Client: The target ends in a leucine, a greasy side chain at the very tip of the chain. What protein is it, and what faces it?

Consultant: It is the UDP-binding domain of a UDP-glucose/GDP-mannose dehydrogenase family protein from Actinomycetes, and the binder is a nanobody. All structures and outcomes here are computed predictions, untested by experiment.

Client: Here is the target: MLLLGASYKPNIADTRETPALPVASGLLKSGADVVYHDPNVPEFAVGERELDRVERVEDGLREADLAILLQDHACYDPVRLVASRCLLLDTRGKLAGENIRHL

And the starting binder, numbered sequentially rather than by an antibody scheme: QVQLVESGGGLVRTGGSLRLSCAASGSESVILYFKWYRQAPGLQREWIATILIGNVLYYASSVEGRFTGSRENEETVYLYLNNLEPEDTAVYYCEVLELKRLEEYWGQGTQVTVSS

Modelled complex:
């Protein structure tokens, strides 16, 4: 599982209300392996568990069974996300493609 | 095979409230999301709300503030419909995505009728 976007806002001090936290918690409780990417959040923890960070979005998309777009940062190029062919849940309503699921 | 049963529909007057439920059974793994849709006769199916894993809630603007989703447990969610209007009359459907198979399942729907 790859989570794209961990911040609520572009500042890491403002992760307190991020949807990434409860989503990651639920996935971890289900036994899923969870990694994340965010251009502005270098470290992300659920309780005492630090999630592994993916440095390059393309590498994370290649390895993931499902990606979830939680925050629509400028570094997430819609063309590249769709072209990756990774199954992707788009919570932002920005993407269209055969591999894209919407809310 | 996941099976869905929607319930809680009925006839109410304008301004009334209902609680819809969606119960999933036969899942081999956790459910990633529950989605609520509605469809009035002759109209396209309209997305209403999504309850994502971790109890993260999303609503369509047409119902935000009036409808509230909640998760009872791993296999059951509710949709509270408040301040109902005749325009809310529709069949309400639940959809789930099971995480292990990444397959979508639909229920048969529950009728909501709002009278003036």
């Amino acid at each position: 599982m790859l989570l794209l976007g961990a911040s609520y806002k572009p500042n890491i001090a403002d992760t307190r209300e991020t949807p990434a936290l409860p989503v990651a918690s639920g996935l971890l409780k289900s036994g899923a392996d969870v990694v994340y990417h965010d251009p502005n959040v270098p470290e992300f923890a659920v309780g005492e568990r630090e999630l592994d960070r993916v440095e390059r979005v393309e590498d994370g998309l290649r390895e993931a069974d499902l990606a979830i777009l939680l925050q629509d940062h400028a570094c997430y190029d819609p063309v590249r996300l769709v072209a990756s062919r990774c199954l992707l849940l788009d919570t932002r309503g920005k993407l269209a493609g055969e591999n894209i699921r919407h809310l | 095979q996941v099976q869905l049963v929607e319930s809680g529909g009925g006839l109410v007057r304008t301004g009334g409230s209902l609680r819809l439920s969606c119960a999933a059974s036969g899942s081999e793994s956790v459910i990633l999301y529950f989605k609520w849709y509605r469809q009035a006769p002759g109209l396209q199916r309209e997305w209403i709300a999504t309850i994502l894993i971790g109890n993260v809630l999303y609503y369509a603007s047409s119902v935000e503030g009036r409808f509230t989703g909640s998760r009872e447990n791993e296999e059951t969610v509710y949709l509270y419909l408040n301040n109902l209007e005749p325009e809310d009359t529709a069949v309400y459907y639940c959809e789930v995505l099971e995480l292990k198979r990444l397959e979508e399942y639909w229920g048969q729907g529950t009728q909501v009728t709002v009278s003036s």

Consultant: That terminal leucine is the target's Leu103. Each trial makes substitutions in the binder and is compared with the reference, the best design so far.

Client: Val30, in CDR1, rests against the target's Ser30. How is binding affected by Val30→Pro?

Consultant: It isn't, really, in the prediction. Proline keeps that contact, and the binder's Leu99 picks up the target's Leu27. One small nonpolar residue seems as good as the other, so the reference stays.

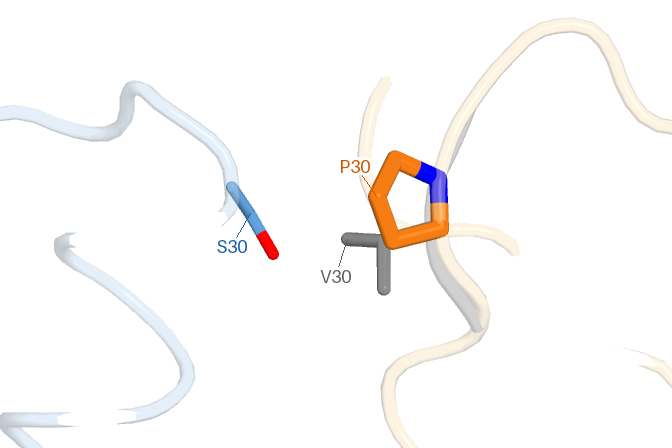
Val30→Pro beside the target's Ser30, with the old side chain gray, the new one orange and target residues blue. In every panel, a dashed line is a polar contact in that particular model; the text follows the consensus of the predictions, so the two can differ.

Client: Leu32 grazes the target's Leu27, Leu66, Ile68 and Leu89, Thr50 meets its Leu103, and Glu104 forms a salt bridge with its Arg101. Is Leu32→Glu with Thr50→Ser and Glu104→Asp a gain or a loss?

Consultant: Seemingly a large loss, with no reliable pose predicted. A charge among greasy residues may be costly, and the shorter side chains may fall short of their partners.

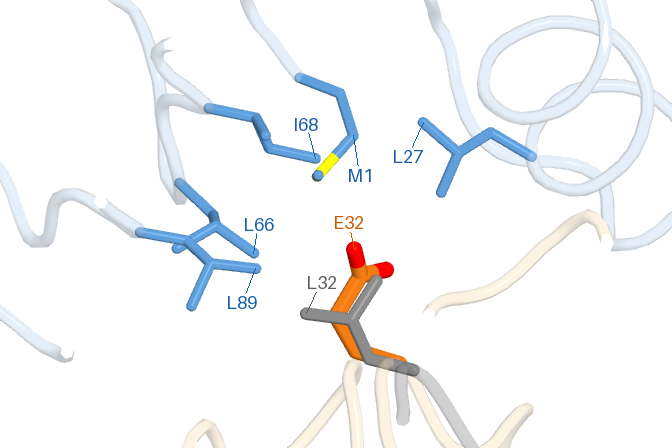
Leu32→Glu with the target's Leu27, Leu66, Ile68 and Leu89.

Client: Tyr58, in CDR2, lies against the target's Thr91 and Leu103. Would Tyr58→Thr hurt the binder's grip?

Consultant: Yes, it is predicted to weaken binding. Threonine makes no lasting contact, and the binder's Trp47 loses the target's Leu103, although Tyr33 and Leu52 now reach it. The broad ring probably covers surface that threonine cannot.

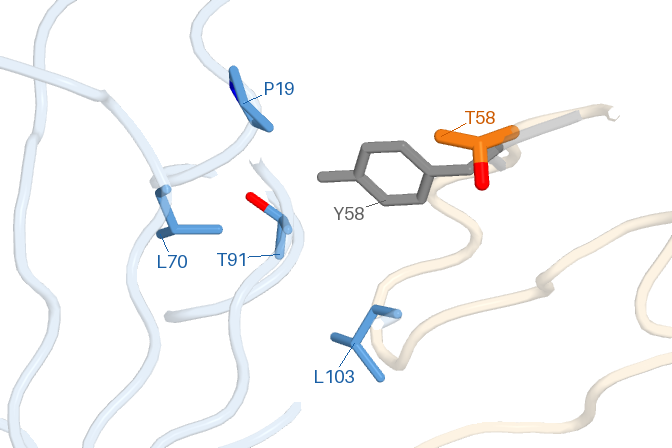
Tyr58→Thr with the target's Thr91 and Leu103.

Client: Besides Leu32's light contacts, Tyr33 touches the target's Leu89, while Lys35 hydrogen-bonds to its His102 backbone and leans on its Leu103. What do Leu32→Tyr, Tyr33→Gln and Lys35→Pro do to binding?

Consultant: They greatly weaken it in the prediction, leaving no dependable pose. Proline cannot supply lysine's hydrogen bond and may distort the strand, though the other substitutions could matter too.

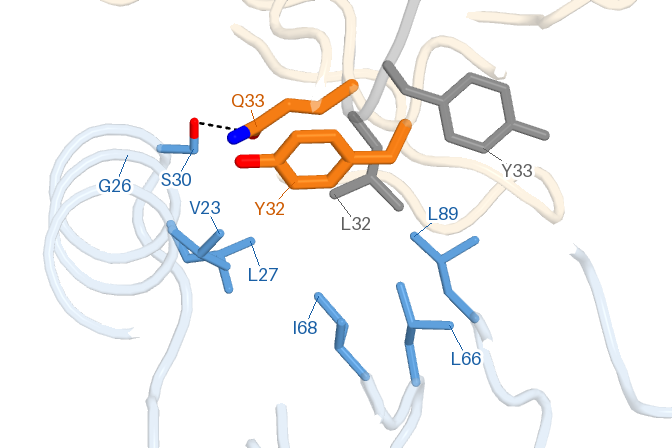
Leu32→Tyr and Tyr33→Gln with the target's Leu27, Ile68 and Leu89.

Client: Ile53 sits on the target's helix at Gly26 and Leu27, while Lys35 and Tyr58 share its Leu103. Gain or loss for Lys35→Val, Ile53→Asn and Tyr58→Asn?

Consultant: A large predicted loss, with no convincing pose. Removing a hydrogen bond and turning hydrophobic contacts polar probably strips away too much.

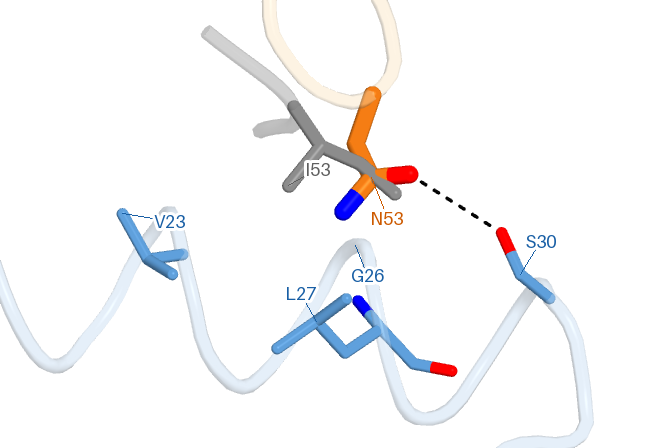
Ile53→Asn with the target's Gly26 and Leu27.

Client: Back to Val30, against the target's Ser30. Would Val30→Ser hurt the grip?

Consultant: No, it is expected to improve it, and this becomes the reference. The two serines hydrogen-bond, which neither valine's nor proline's side chain can do, and that may explain the gain. The binder's Leu99 also reaches the target's Leu27, and Leu102 its Asp65.

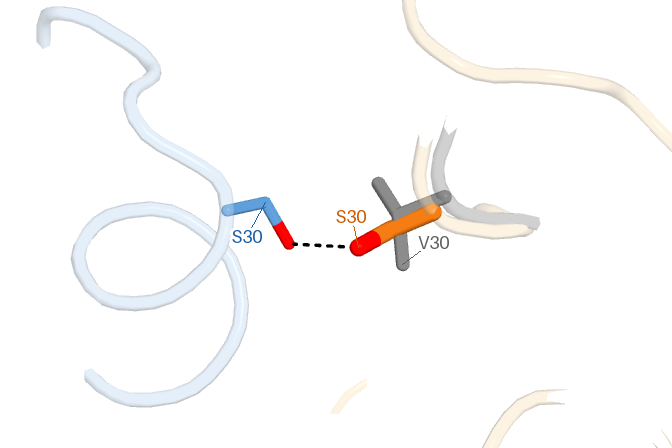
Val30→Ser with the target's Ser30.

Client: Leu52 touches the target's Val23, Val56 its Pro22 and Val23, and Tyr58 its Thr91 and Leu103. How is binding affected by Leu52→Asn, Val56→Leu and Tyr58→Arg?

Consultant: Very negatively, as modelled, with no settled pose. Polar and charged groups probably suit this largely nonpolar surface poorly.

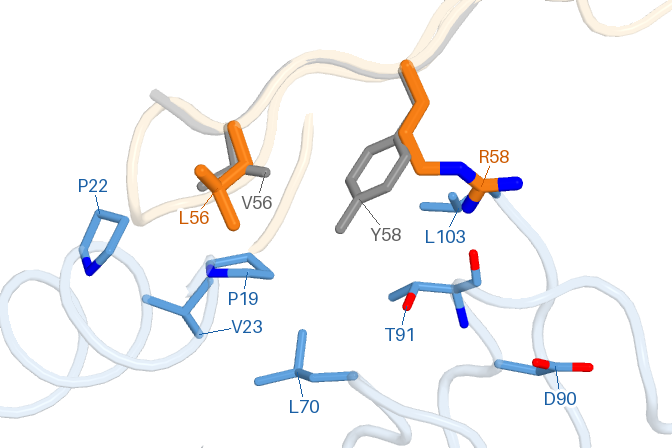
Tyr58→Arg and Val56→Leu, laid onto the reference's pose, with the target's Pro22, Val23, Thr91 and Leu103.

Client: Tyr33 meets the target's Leu89, Gly54 brushes its Pro22, and Leu102 contacts its Asp65, Leu66 and Leu87. Are Tyr33→Phe, Gly54→Glu and Leu102→Met a gain or a loss?

Consultant: Seemingly a heavy loss, as no trustworthy pose is predicted. Glutamate is the most drastic change, adding bulk and charge beside the target's helix, but its effect isn't isolated.

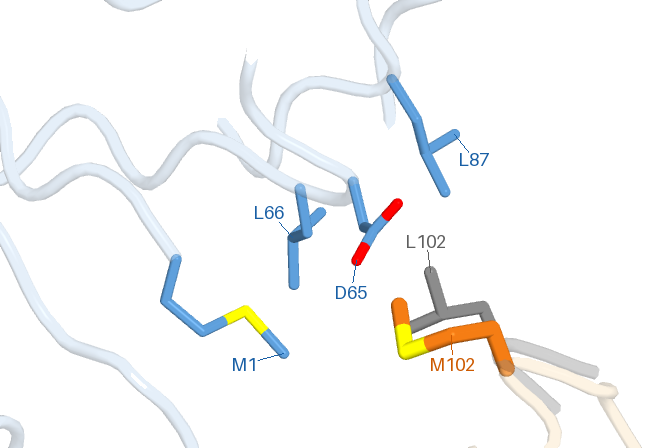
Leu102→Met with the target's Asp65, Leu66 and Leu87.

Client: Would Tyr33→Ile, Ile53→Tyr and Tyr58→Trp loosen the grip? The old residues touch the target's Leu89, its Gly26 and Leu27, and its Thr91 and Leu103, respectively.

Consultant: Yes, severely, according to the prediction, which yields no firm pose. All remain largely hydrophobic, so shape may be the trouble.

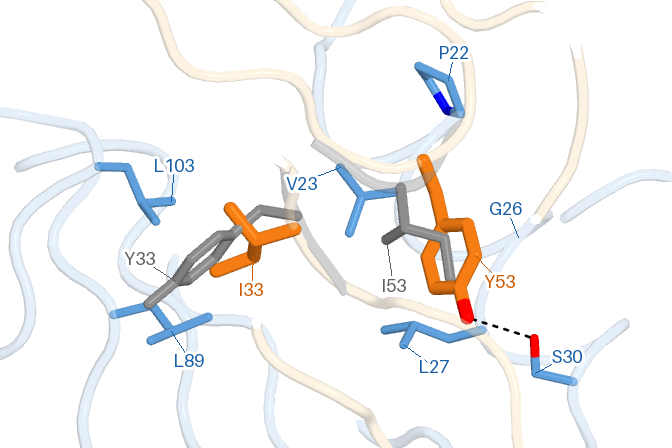
Ile53→Tyr and Tyr33→Ile with the target's Gly26, Leu27 and Leu89.

Client: In CDR3, Leu97 and Lys100 have no regular contact, while Leu102 touches the target's Asp65, Leu66 and Leu87. How is binding affected by Leu97→Phe, Lys100→Arg and Leu102→His?

Consultant: Positively, in the prediction, and all three enter the reference. Phe97 reaches the target's Leu87, His102 keeps its Asp65 and Leu87 but not Leu66, and Arg100 stays free. The added ring may help, as may a polar residue beside aspartate. The serine-to-serine hydrogen bond disappears, so it seems dispensable.

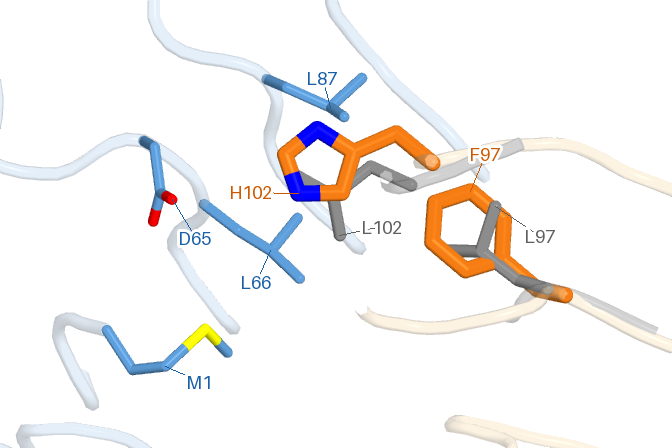
Leu102→His and Leu97→Phe with the target's Asp65, Leu66 and Leu87.

Client: Ile53 still lies on the target's Gly26 and Leu27. Is Ile53→Phe alone a gain or a loss?

Consultant: A large computed loss. Phenylalanine keeps those contacts and adds the target's Ser30, but the binder's Tyr58 loses the target's Leu103 and Leu99 its Met1. Other contacts appear without compensating, suggesting the ring shifts the binder out of its fit.

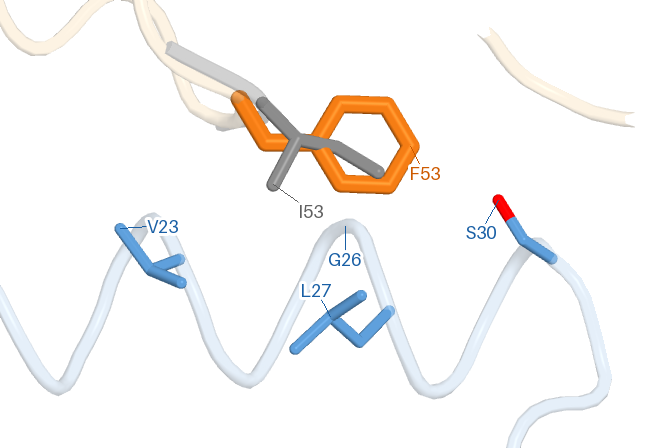
Ile53→Phe with the target's Gly26, Leu27 and Ser30.

Client: The binder's Ser30 now only skims the target's Ser30, while Ile53 and Tyr58 keep their partners. Would Ser30→Trp, Ile53→Arg and Tyr58→Gly hurt the grip?

Consultant: Yes, a sharp weakening is predicted, with no credible pose. Charge against the target's helix and the loss of the tyrosine ring are both plausible causes.

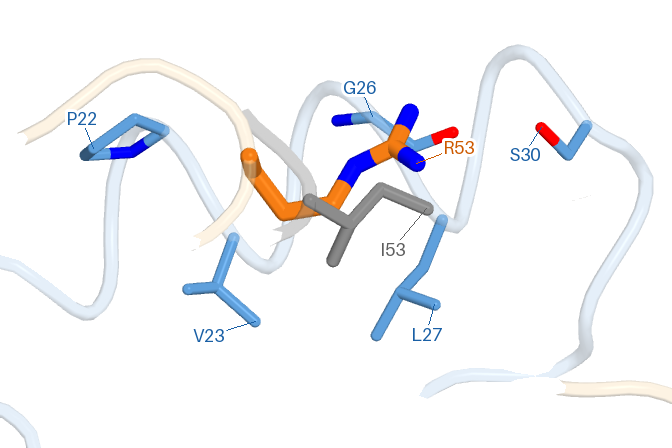
Ile53→Arg with the target's Val23, Gly26 and Leu27.

Client: Lys35 holds the target's His102 and Leu103, Gly54 grazes its Pro22 and Gly26, and Tyr58 covers its Thr91 and Leu103. How is binding affected by Lys35→Trp, Gly54→Trp and Tyr58→Trp?

Consultant: Very negatively, as computed, and the pose is uncertain. So much bulk probably cannot fit, and lysine's hydrogen bond is forfeited.

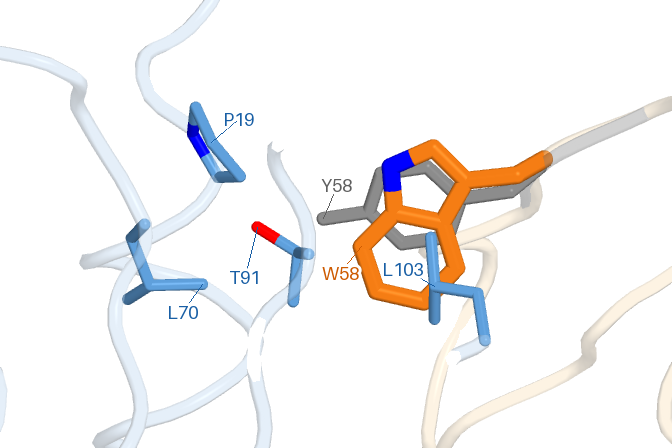
Tyr58→Trp, laid onto the reference's pose, with the target's Thr91 and Leu103.

Client: Is Tyr58→Arg by itself, at the target's Thr91 and Leu103, a gain or a loss?

Consultant: Seemingly a loss in predicted binding. Arginine only brushes the target's Thr91, while the binder's Lys35 slips off the target's Leu103 and Leu99 off its Met1, despite new contacts elsewhere. Taken with threonine, this suggests the position needs tyrosine's flat face more than length.

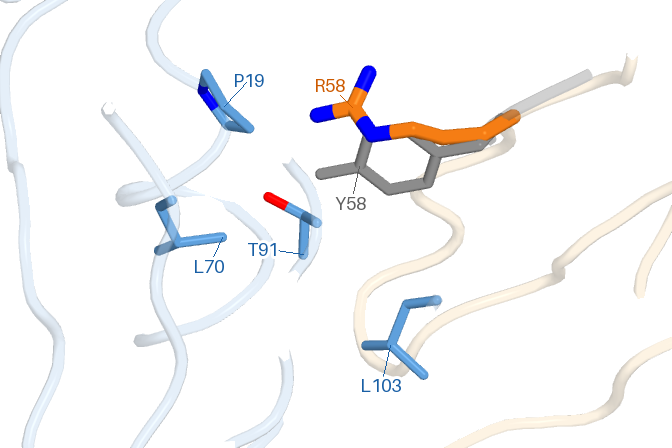
Tyr58→Arg with the target's Thr91 and Leu103.

Client: Tyr33 touches the target's Leu89, Leu99 its Met1 and Leu27, and Glu103 nothing consistently. Would Tyr33→Met, Leu99→Trp and Glu103→Leu hurt the grip?

Consultant: No, they are predicted to improve it, giving a new reference. Met33 keeps the target's Leu89. Trp99 gives up its Leu27 but spans its Met1, Ser30, Gly31 and Ala32, hydrogen-bonding to that serine, whose backbone now also bonds to the binder's Arg100. The binder's Leu103 stays free. Tryptophan's spread over the helix end is a plausible reason, though not separately tested.

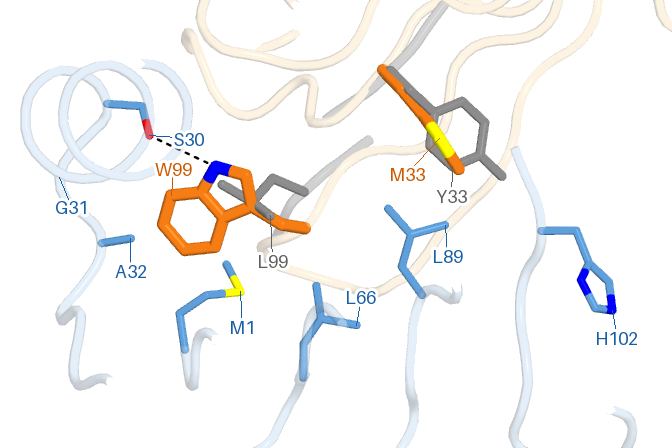
Leu99→Trp and Tyr33→Met with the target's Met1, Ser30, Gly31, Ala32 and Leu89.

Client: Ser29 skims the target's Ser30, Met33 meets its Leu89, and the binder's His102 its Asp65 and Leu87. How is binding affected by Ser29→Gly, Met33→Tyr and His102→Leu?

Consultant: Negatively, in the prediction. Gly29 and Tyr33 keep the same partners, while Leu102 retains the target's Leu87 but not its Asp65. That loss may matter, or glycine may loosen the loop.

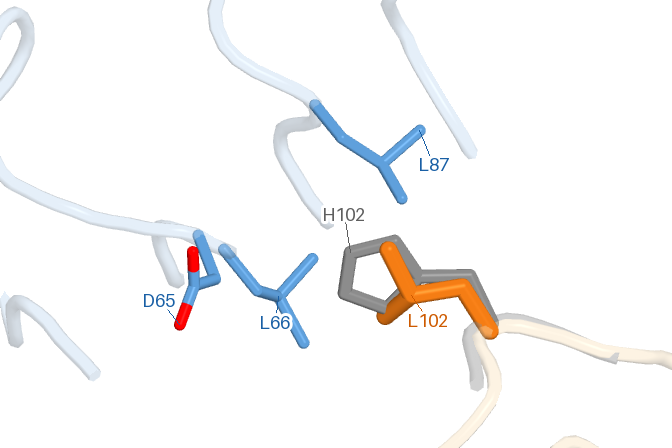
His102→Leu with the target's Asp65, Leu66 and Leu87.

Client: Thr50 nestles against the target's Leu103. Is Thr50→Tyr a gain or a loss?

Consultant: A large modelled loss. Tyrosine still touches that leucine, but the binder's Lys35 and Trp47 no longer do. New contacts from Leu32 and Met33 don't make up for it. The ring probably crowds the pocket around the target's terminus.

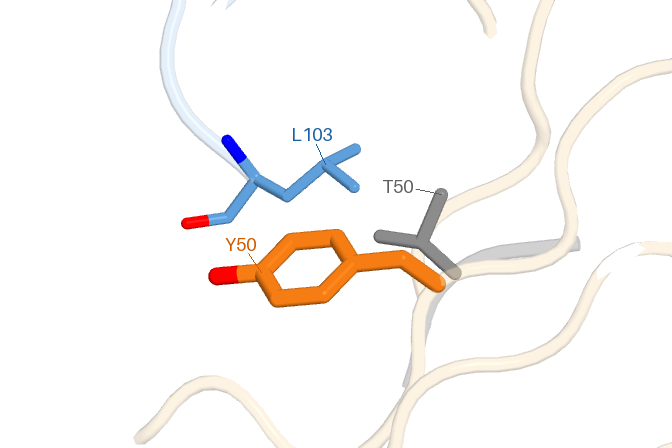
Thr50→Tyr with the target's Leu103.

Client: Met33 touches the target's Leu89, Ile53 its Val23, Gly26 and Leu27, and the binder's His102 its Asp65 and Leu87. Would Met33→Arg, Ile53→Leu and His102→Lys hurt the grip?

Consultant: Yes, badly, as predicted, with no assured pose. Arginine's charge against a leucine is a likely culprit, but the others aren't cleared.

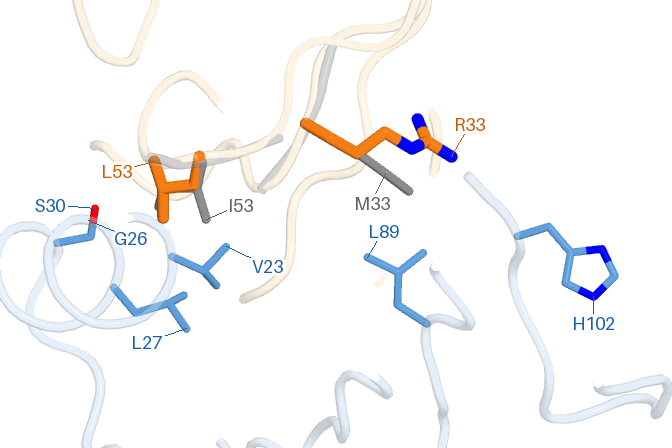
Ile53→Leu and Met33→Arg with the target's Val23, Gly26, Leu27 and Leu89.

Client: Which design is best overall, and what does this target want?

Consultant: The one carrying Val30→Ser, Tyr33→Met, Leu97→Phe, Leu99→Trp, Lys100→Arg, Leu102→His and Glu103→Leu. Its predicted binding is far better than the start's, and its modelled interface is confident.

Its sequence: QVQLVESGGGLVRTGGSLRLSCAASGSESSILMFKWYRQAPGLQREWIATILIGNVLYYASSVEGRFTGSRENEETVYLYLNNLEPEDTAVYYCEVFEWRRHLEYWGQGTQVTVSS

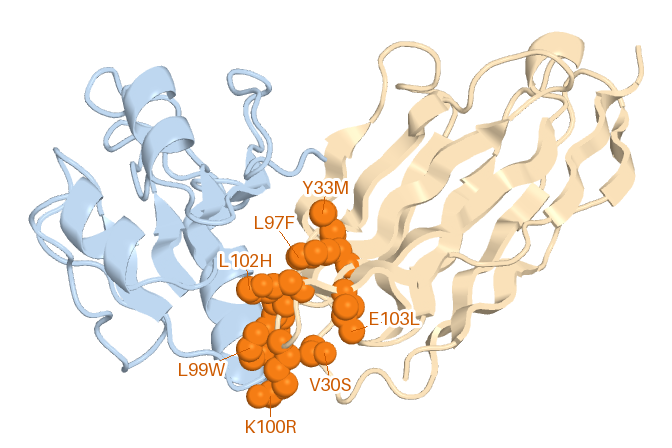
The final complex, with the target pale blue, the binder pale orange and side chains that differ from the start as orange spheres.

Consultant: The predictions favor enclosing the target's Leu103 with the binder's Trp47, a small Thr50, an aromatic Tyr58, and Lys35, which also bonds to the target's His102 backbone. They favor aliphatic Leu52, Ile53 and Val56 along the target's helix, and a hydrophobic Met33 on its Leu89. In CDR3, the favored set is a broad Trp99 and hydrogen-bonding Arg100 at the helix end, with the binder's His102 beside the target's Asp65 and Leu87, although these arrived in groups.

The clearest things to avoid are rings at binder positions 50 and 53, and threonine or arginine at 58. Charge against the hydrophobic patch, replacing Lys35 and enlarging Gly54 also look risky, but only on the evidence of combined substitutions.